# Editing a minibinder against a beta-galactosidase domain

The target was the C-terminal domain of a beta-galactosidase from Micromonosporaceae.

Target sequence: MSAGHGWYVGAGLDQTGVSWAVRQVLDRHRLTGPYPDVPDLETAVRVTPDGARLLFLLNHRAEPVEVTARGGGVDLLTGDRVEGGEPIRLPARGVMVLREDS

Starting binder sequence: MDELERAADEVMDLLELSGFSDDFEEEAEDLRRAIREYKGDPDAKILFRNLLRAFRAVGEEALASQ

Co-folded model of the target and the binder:
């Protein structure tokens, strides 16, 4: 069913209108992030007015994803610390914001 | 539908109070617009809700740092 629809893609593809719209929200800060080889994991970095670095991780998949933290910080959604080298697990469609250690 | 739009408005107010840069507020405004255009999609609703939680946490962190 999904085979052969190259110019308009349906379920299971990363170019749905919704995914495209969400990616536009963070597009201006889309850099080669710490996880370039992880499909459908969008990363963005913002710096707050007081100089803190915030790493956003957006899992565009309908399945969980797990990556290894590149450095330490605090997960702003839970308040938990994350240490470099530890696993970060995002649920399906999950988002994390990590305040990175300096 | 209305839940997400209300949450987006609350997040925009929070980001204005926190004194975040115009770029960050612009990204939140783009999200509000996307929510209005794609309402009703269950997969999009989950992602939009989680993204709004992330922006809210950022705004709250910035206020706490002041």
């Amino acid at each position: 069913m999904s085979a052969g629809h190259g110019w308009y893609v349906g379920a299971g593809l990363d170019q749905t209108g919704v995914s495209w719209a969400v990616r536009q929200v963070l597009d201006r800060h889309r850099l080669t992030g710490p996880y370039p080889d992880v499909p459908d994991l969008e990363t963005a970095v913002r710096v707050t007015p007081d100089g803190a670095r915030l790493l956003f991780l957006l899992n565009h998949r309908a399945e969980p994803v797990e990556v290894t933290a590149r450095g330490g910080g605090v997960d702003l959604l839970t308040g938990d610390r994350v240490e470099g080298g530890e696993p970060i697990r995002l649920p399906a469609r999950g988002v994390m914001v990590l305040r990175e250690d300096s | 539908m209305d839940e997400l739009e209300r949450a987006a408005d609350e997040v925009m107010d929070l980001l204005e109070l926190s004194g975040f840069s115009d770029d960050f507020e612009e990204e939140a405004e783009d999200l509000r617009r996307a929510i209005r255009e794609y309402k009703g999609d269950p997969d999009a609703k989950i992602l939009f809700r989680n993204l709004l939680r992330a922006f809210r946490a950022v705004g709250e962190e910035a206020l706490a740092s002041q």

Every structure and binding outcome described here was predicted by computation, not measured.

## Mutant 1: L47F

L47F left the starting design about as good a binder as before, according to the prediction. In binder helix 3, L47 had packed against target V22 and R93. The larger phenylalanine kept R93 and exchanged V22 for target L58, H60 and V95, while binder E27, Y38 and F48 lost contact with target V25, V18 and V22, respectively. Gains and losses may have cancelled, and the starting design remained the current lead.

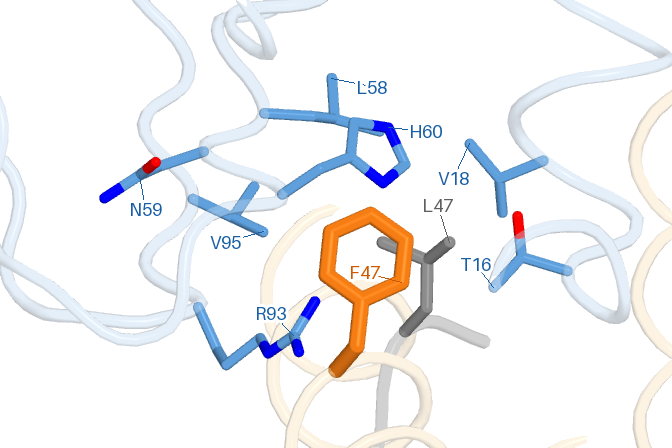
L47F among target residues including L58, H60, R93 and V95, with the old side chain in gray, the new one in orange and the target in blue. In every panel, a dashed line is a polar contact in that particular model; the text follows the consensus of the predictions, so the two can differ.

## Mutant 2: R53M + S65H

For predicted binding, R53M + S65H was of little consequence. Both positions lay in helix 3, at the edge of the interface. Methionine grazed target L77 as arginine had, and histidine added only a faint approach to target R99 to the serine's slight contact with target D50. Such marginal contacts probably offered little to gain or lose. Neither edit was kept.

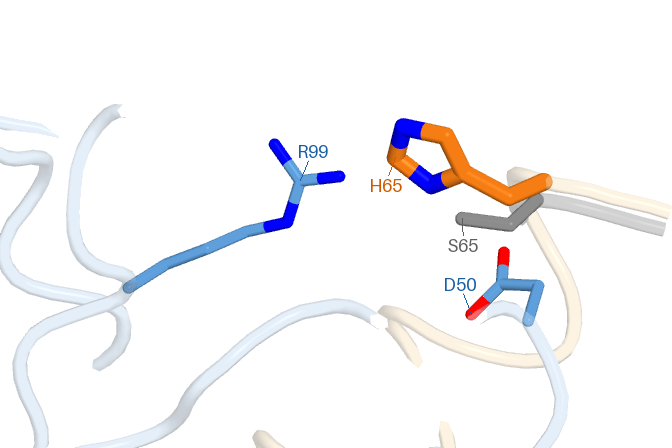
S65H beside target D50 and R99.

## Mutant 3: D23W + E27Y + N50F

With D23W + E27Y + N50F, modelled association was disfavored relative to the current lead. In helix 2, D23 had only brushed the target, but E27 had packed against target V25, hydrogen-bonded to H29 and formed a salt bridge with R46. Binder N50, in helix 3, had hydrogen-bonded to the backbone of target R93, which a phenylalanine side chain cannot do. The mutant could not be placed reliably and was discarded. Either lost polar contacts or added aromatic bulk could have been responsible.

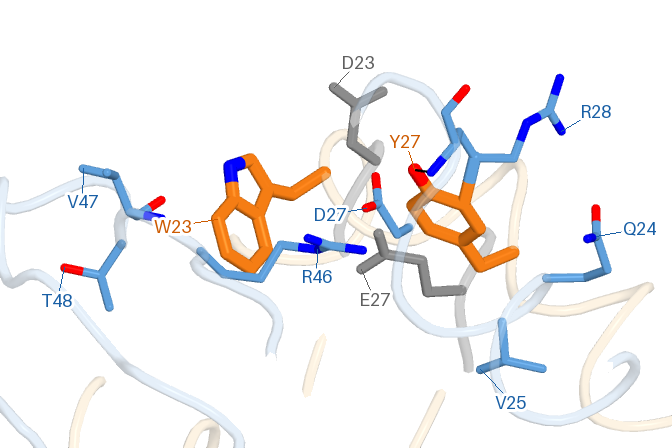
E27Y and D23W near target residues including V25, R28 and R46.

## Mutant 4: E61Q

E61Q probably made no difference to binding, as modelled, and was not retained. Glutamine preserved this helix 3 position's packing against target L76 but, being uncharged, gave up the salt bridge to target R99. Binder E27 and Y38 also slipped away from target V25 and V18. The salt bridge thus appeared dispensable, as charge pairs exposed to water often are.

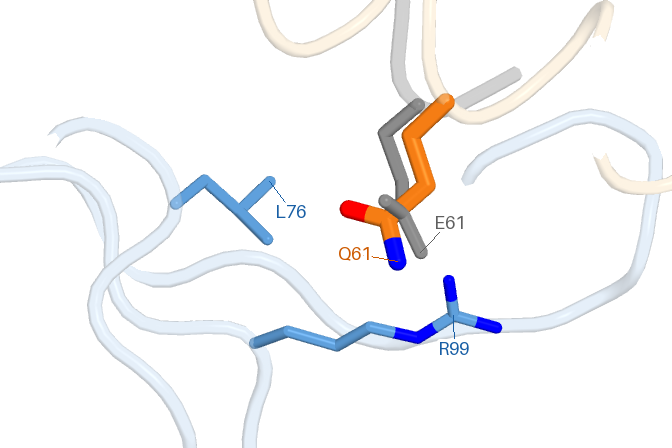
E61Q with target L76 and R99.

## Mutant 5: F20T

Once the binder acquired F20T, the complex was predicted to be about as stable as before. The loop residue F20 had rested on target T48. The smaller threonine merely skimmed target P49, but its binder neighbor S21 now packed against that proline, perhaps compensating. An aromatic ring seemed unnecessary here, and the current lead was unchanged.

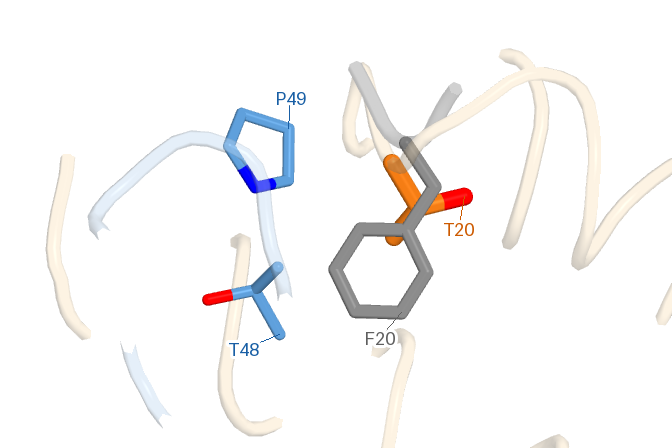
F20T next to target T48 and P49.

## Mutant 6: L31M + A44K + A57G

L31M + A44K + A57G left the design a weaker predicted binder. L31 in helix 2 had contacted target V25, while A44 and A57 in helix 3 had contacted target V18 and L76. No dependable binding arrangement emerged for the mutant. Lysine may have put bulk and charge against a nonpolar surface, and glycine may have loosened the helix, but the effects could not be separated. All three edits were dropped.

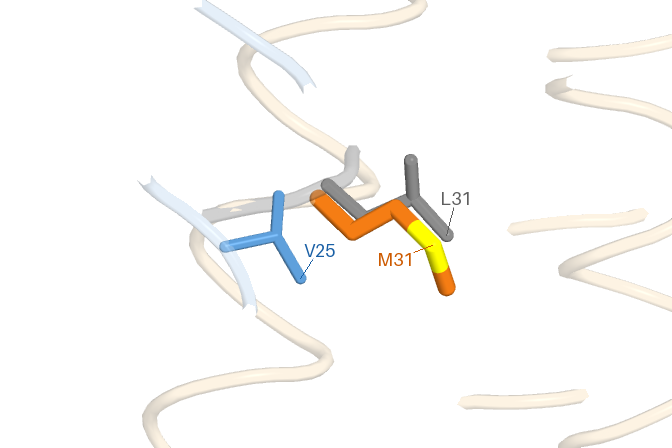
L31M beside target V25, with the mutant superimposed on the earlier design's pose.

## Mutant 7: G19V + S21D + I46Q

For computed binding, G19V + S21D + I46Q was harmful, and the mutant was set aside. In the binder loop, G19 and S21 had lightly touched target P49, while I46 in helix 3 had packed against target R93. The mutant's position on the target was uncertain. Valine could have restricted a loop that relied on glycine's flexibility, or glutamine could have packed less well against the arginine, but no edit was tested alone.

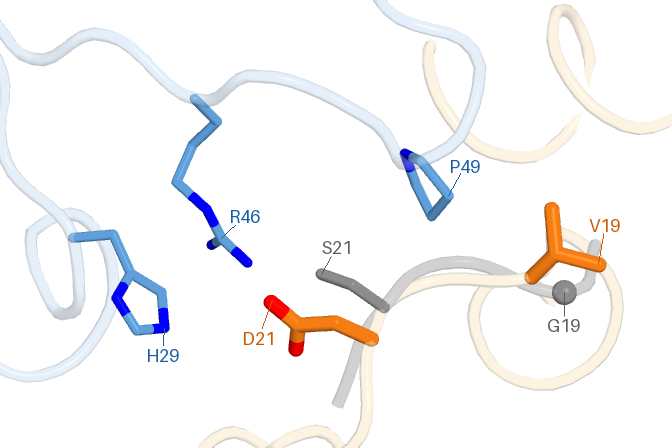
S21D and G19V with target H29, R46 and P49.

## Mutant 8: E27Q + A54T

For the binder carrying E27Q + A54T, predicted association was less favorable than for the current lead, which stayed in place. Glutamine removed the helix 2 charge that had paired with target R46. Threonine put a branched, polar side chain in helix 3, where alanine had just reached target F56, L77, V95 and V97. Without a trustworthy model of the complex, loss of charge could not be distinguished from crowding of this hydrophobic patch.

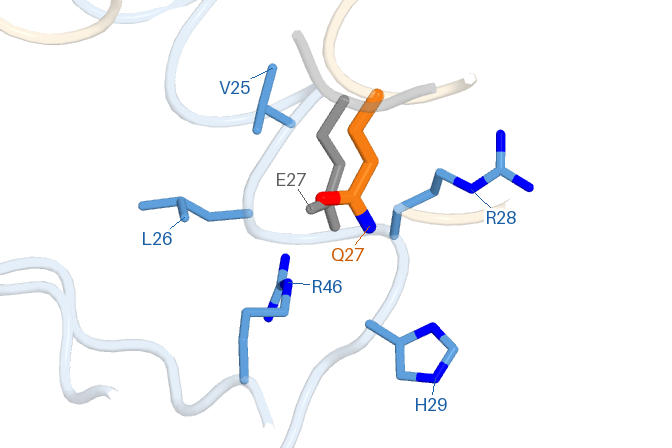
E27Q among target V25, L26, R28, H29 and R46.

## Mutant 9: L51M

L51M probably improved binding, judging by the prediction. In helix 3, leucine had packed against target L58, whereas methionine reached target V22 and L26. Binder L47 also gained packing against target V18, and binder S65 a hydrogen bond to target D50. Methionine is hydrophobic like leucine but unbranched and more flexible, which may have let the helix settle more comfortably. This mutant became the current lead.

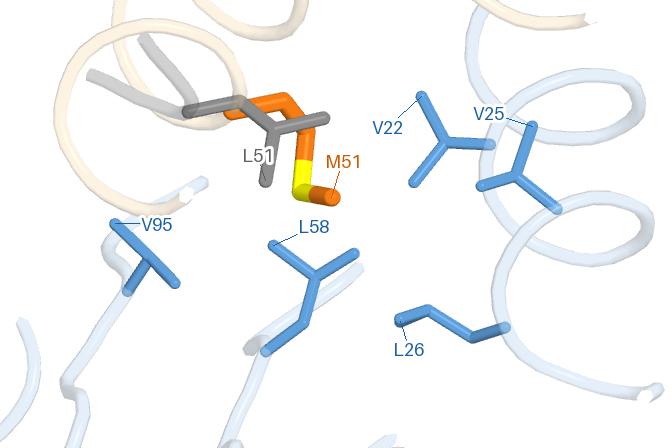
L51M with target V22, V25, L26, L58 and V95.

## Mutant 10: E27S + D41Q + L47F

With E27S + D41Q + L47F added, the complex was expected to be far more stable. In helix 2, S27 gave up the glutamate's contacts with target R28, H29 and R46, but stayed against V25 and hydrogen-bonded to its backbone. In the loop, D41 had scarcely reached target L13, whereas Q41 packed against target V18. Binder F47 retained target V18 and R93 and added V22, H60 and V95. Elsewhere, binder M51 shifted from target L26 toward V25 and V95, and binder A54 and S65 lost their packing on target F56 and hydrogen bond to target D50, respectively.

L47F had been neutral in the starting design, so any benefit from the ring presumably depended on M51 or the accompanying edits. All three edits were carried into the new current lead.

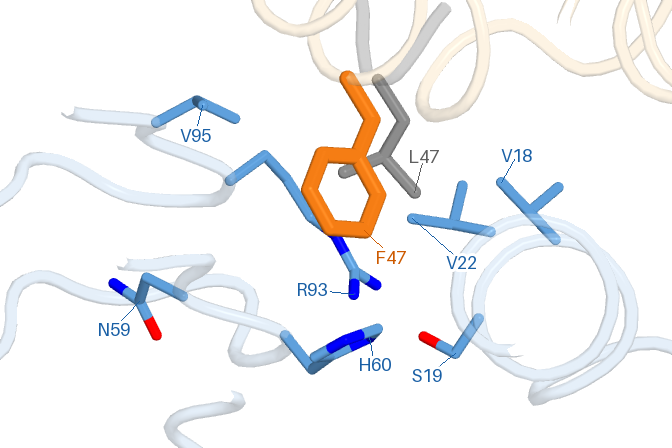
L47F among target residues including V18, V22, H60, R93 and V95.

## Mutant 11: E16R

E16R made the design a much weaker binder in the prediction and was rejected. E16, in helix 1, had made no lasting contact with the target, and the arginine mutant had no well-defined placement. The contacts did not explain this result, although reversing a charge might have disturbed the binder's own fold.

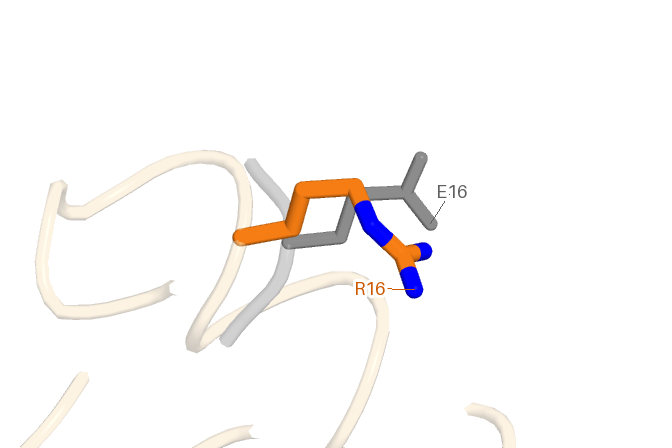
E16R, with no target residue near enough to be drawn.

## Mutant 12: Y38Q + F47I + F48N

For modelled binding, Y38Q + F47I + F48N was severely harmful. Y38 in helix 2 had covered target G17, V18 and A21. In helix 3, F47 and F48 had shared target V18 and V22, with F47 extending to target H60, R93 and V95. Replacing these rings with smaller or polar side chains probably dismantled a hydrophobic cluster, though each edit's share was unknown. No convincing complex was obtained, and the aromatic residues stayed.

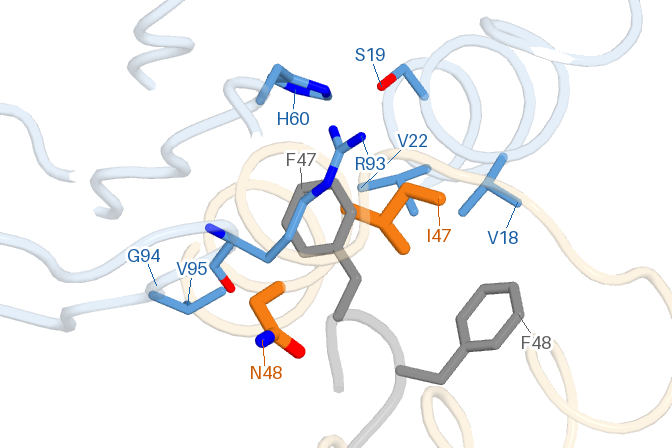
F47I and F48N overlaid on the earlier design's pose, near target residues including V18, V22, R93 and V95.

## Mutant 13: F20M + E61F

For the binder carrying F20M + E61F, computed association was favored over that of the current lead. In the loop, M20 kept contact with target T48 but not P49. In helix 3, F61 replaced the salt bridge to target R99 with packing, retained L76 and gained T48, A52 and L54, while binder A57 eased away from target L76. The ring's fit to this largely nonpolar patch was the likelier source of the gain, although E61F was not tested alone. Both edits entered the current lead.

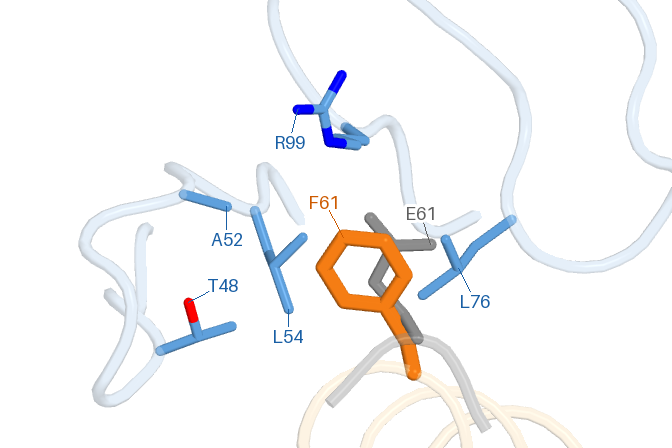
E61F with target T48, A52, L54, L76 and R99.

## Mutant 14: A57L

A57L was predicted to impair binding greatly. In helix 3, alanine had made only glancing contact with target L76 and L77, and the leucine mutant could not be positioned with confidence. Although leucine matched those neighbors chemically, there was probably too little room for it between helix and target. Alanine was retained.

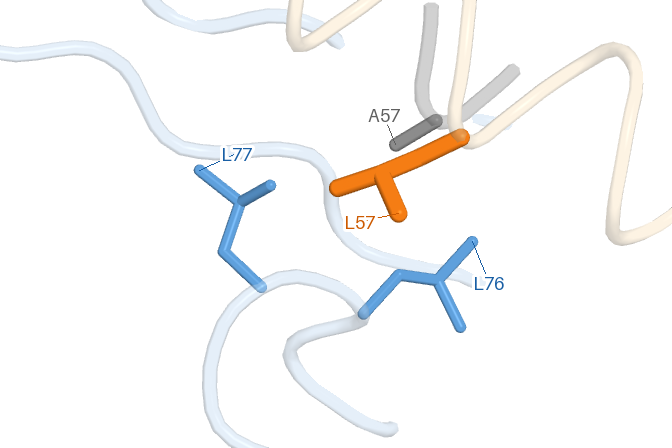
A57L beside target L76 and L77.

## Mutant 15: F61D + S65N

After the binder acquired F61D + S65N, the modelled complex was far less stable. Aspartate touched target L76 and restored a salt bridge to R99, but abandoned T48, A52 and L54. Further along helix 3, N65 traded a slight contact with target D50 for one with R99. Binder V58 lost target F56 and V97, and binder D23 exchanged its salt bridge with target R46 for a backbone hydrogen bond.

New packing by binder M20 and F24 did not make up the difference. Although S65N may have contributed, the result suggested that nonpolar coverage at position 61 mattered more than charge pairing. Neither edit was kept.

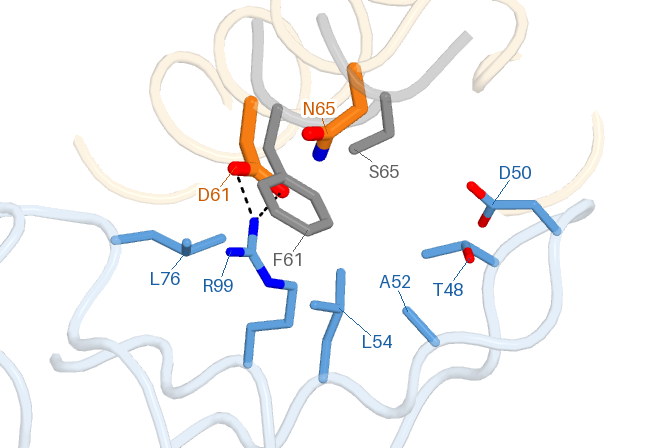
F61D and S65N with target T48, D50, A52, L54, L76 and R99.

## Mutant 16: A7E + A34S + K39Q

A7E + A34S + K39Q left the design a comparably good predicted binder. Position 7 in helix 1 and loop position 39 had no persistent target contact before or after, and S34 in helix 2 gained only a light touch on target R23. These changes were probably tolerated because they lay outside the main interface. The current lead stood.

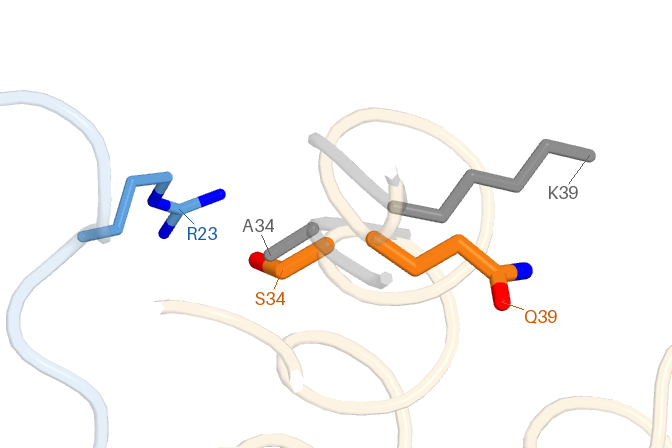
A34S and K39Q with target R23.

## Mutant 17: D2S + S65H

For predicted binding, D2S + S65H was essentially inconsequential, and the pair was not adopted. Position 2 in helix 1 made no sustained target contact with either side chain, and H65 in helix 3 skimmed target D50 as serine had. Binder A57 regained packing against target L76 without evident benefit.

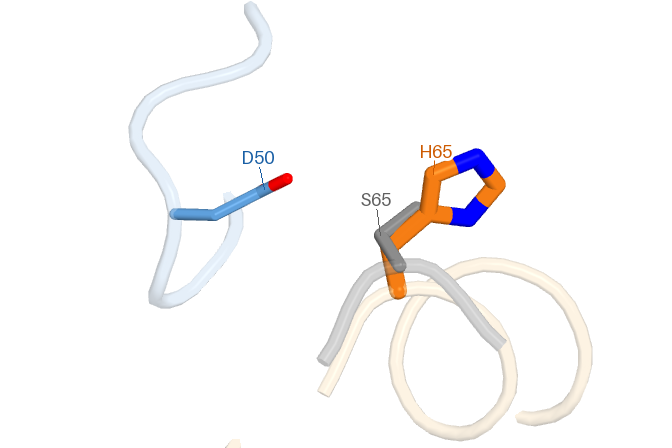
S65H near target D50.

## Mutant 18: M51R

With M51R, computed association was strongly disfavored relative to the current lead. In helix 3, methionine had nestled among target V25, L58 and V95, whereas the arginine mutant found no reliable bound position. Burying a charged group among these nonpolar side chains would be costly, which plausibly accounted for the loss. Methionine was kept.

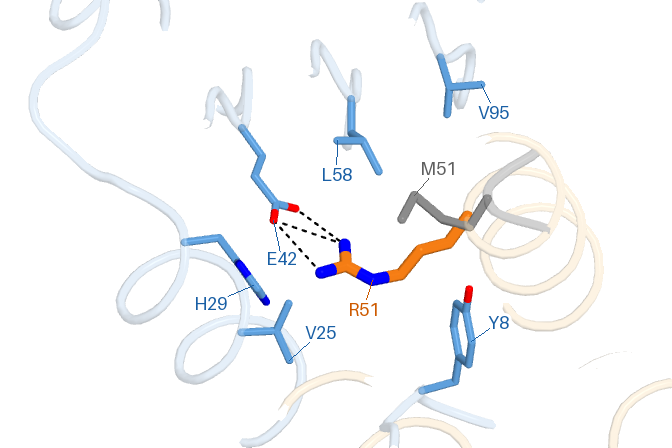
M51R among target residues including V25, L58 and V95.

## The final design and what the target favored

The best design was mutant 13, which carried F20M + E27S + D41Q + L47F + L51M + E61F. It was predicted to bind far better than the starting design, and its interface was modelled with confidence.

Final binder sequence: MDELERAADEVMDLLELSGMSDDFEESAEDLRRAIREYKGQPDAKIFFRNMLRAFRAVGEFALASQ

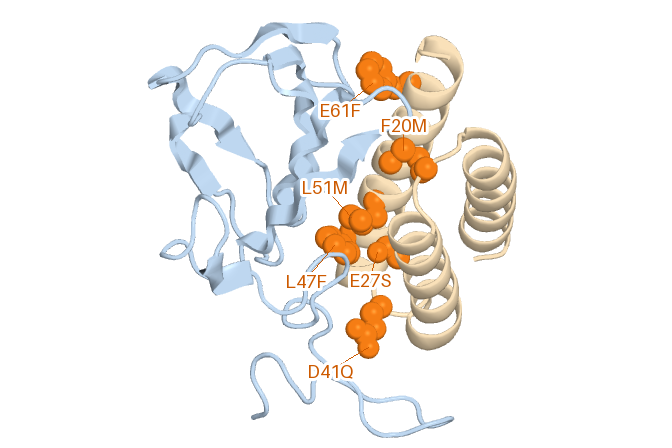
The whole final complex, with the target in pale blue, the binder in pale orange and the side chains that differ from the start as orange spheres.

The predictions favored a hydrophobic face along binder helix 3. Flexible M51, the only improvement isolated by a single edit, lay against target V25, L58 and V95. Aromatic rings, each introduced alongside other edits, flanked it: F47 covered target L58, H60, R93 and V95, and F61 covered target T48, A52, L54, L76 and R99. Binder F55 and V58 continued this face, supported from helix 2 by F24 on target F56 and Y38 on target V18.

Polar contacts completed the modelled interface. Binder D23 and S27 engaged target R46, the serine having changed partners in the final model, while binder D43 and N50 held the side chain and backbone of target R93. The original salt bridges from binder positions 27 and 61 were not required, and positions 20, 53 and 65 tolerated change.

Overall, the predictions favored keeping position 51 flexible and nonpolar, position 61 large and hydrophobic, and position 57 an alanine. They argued against arginine at 51, a short acidic side chain at 61, added bulk at 57, removing the rings at 38, 47 and 48 together, and reversing the charge at 16, even though that residue lay outside the interface.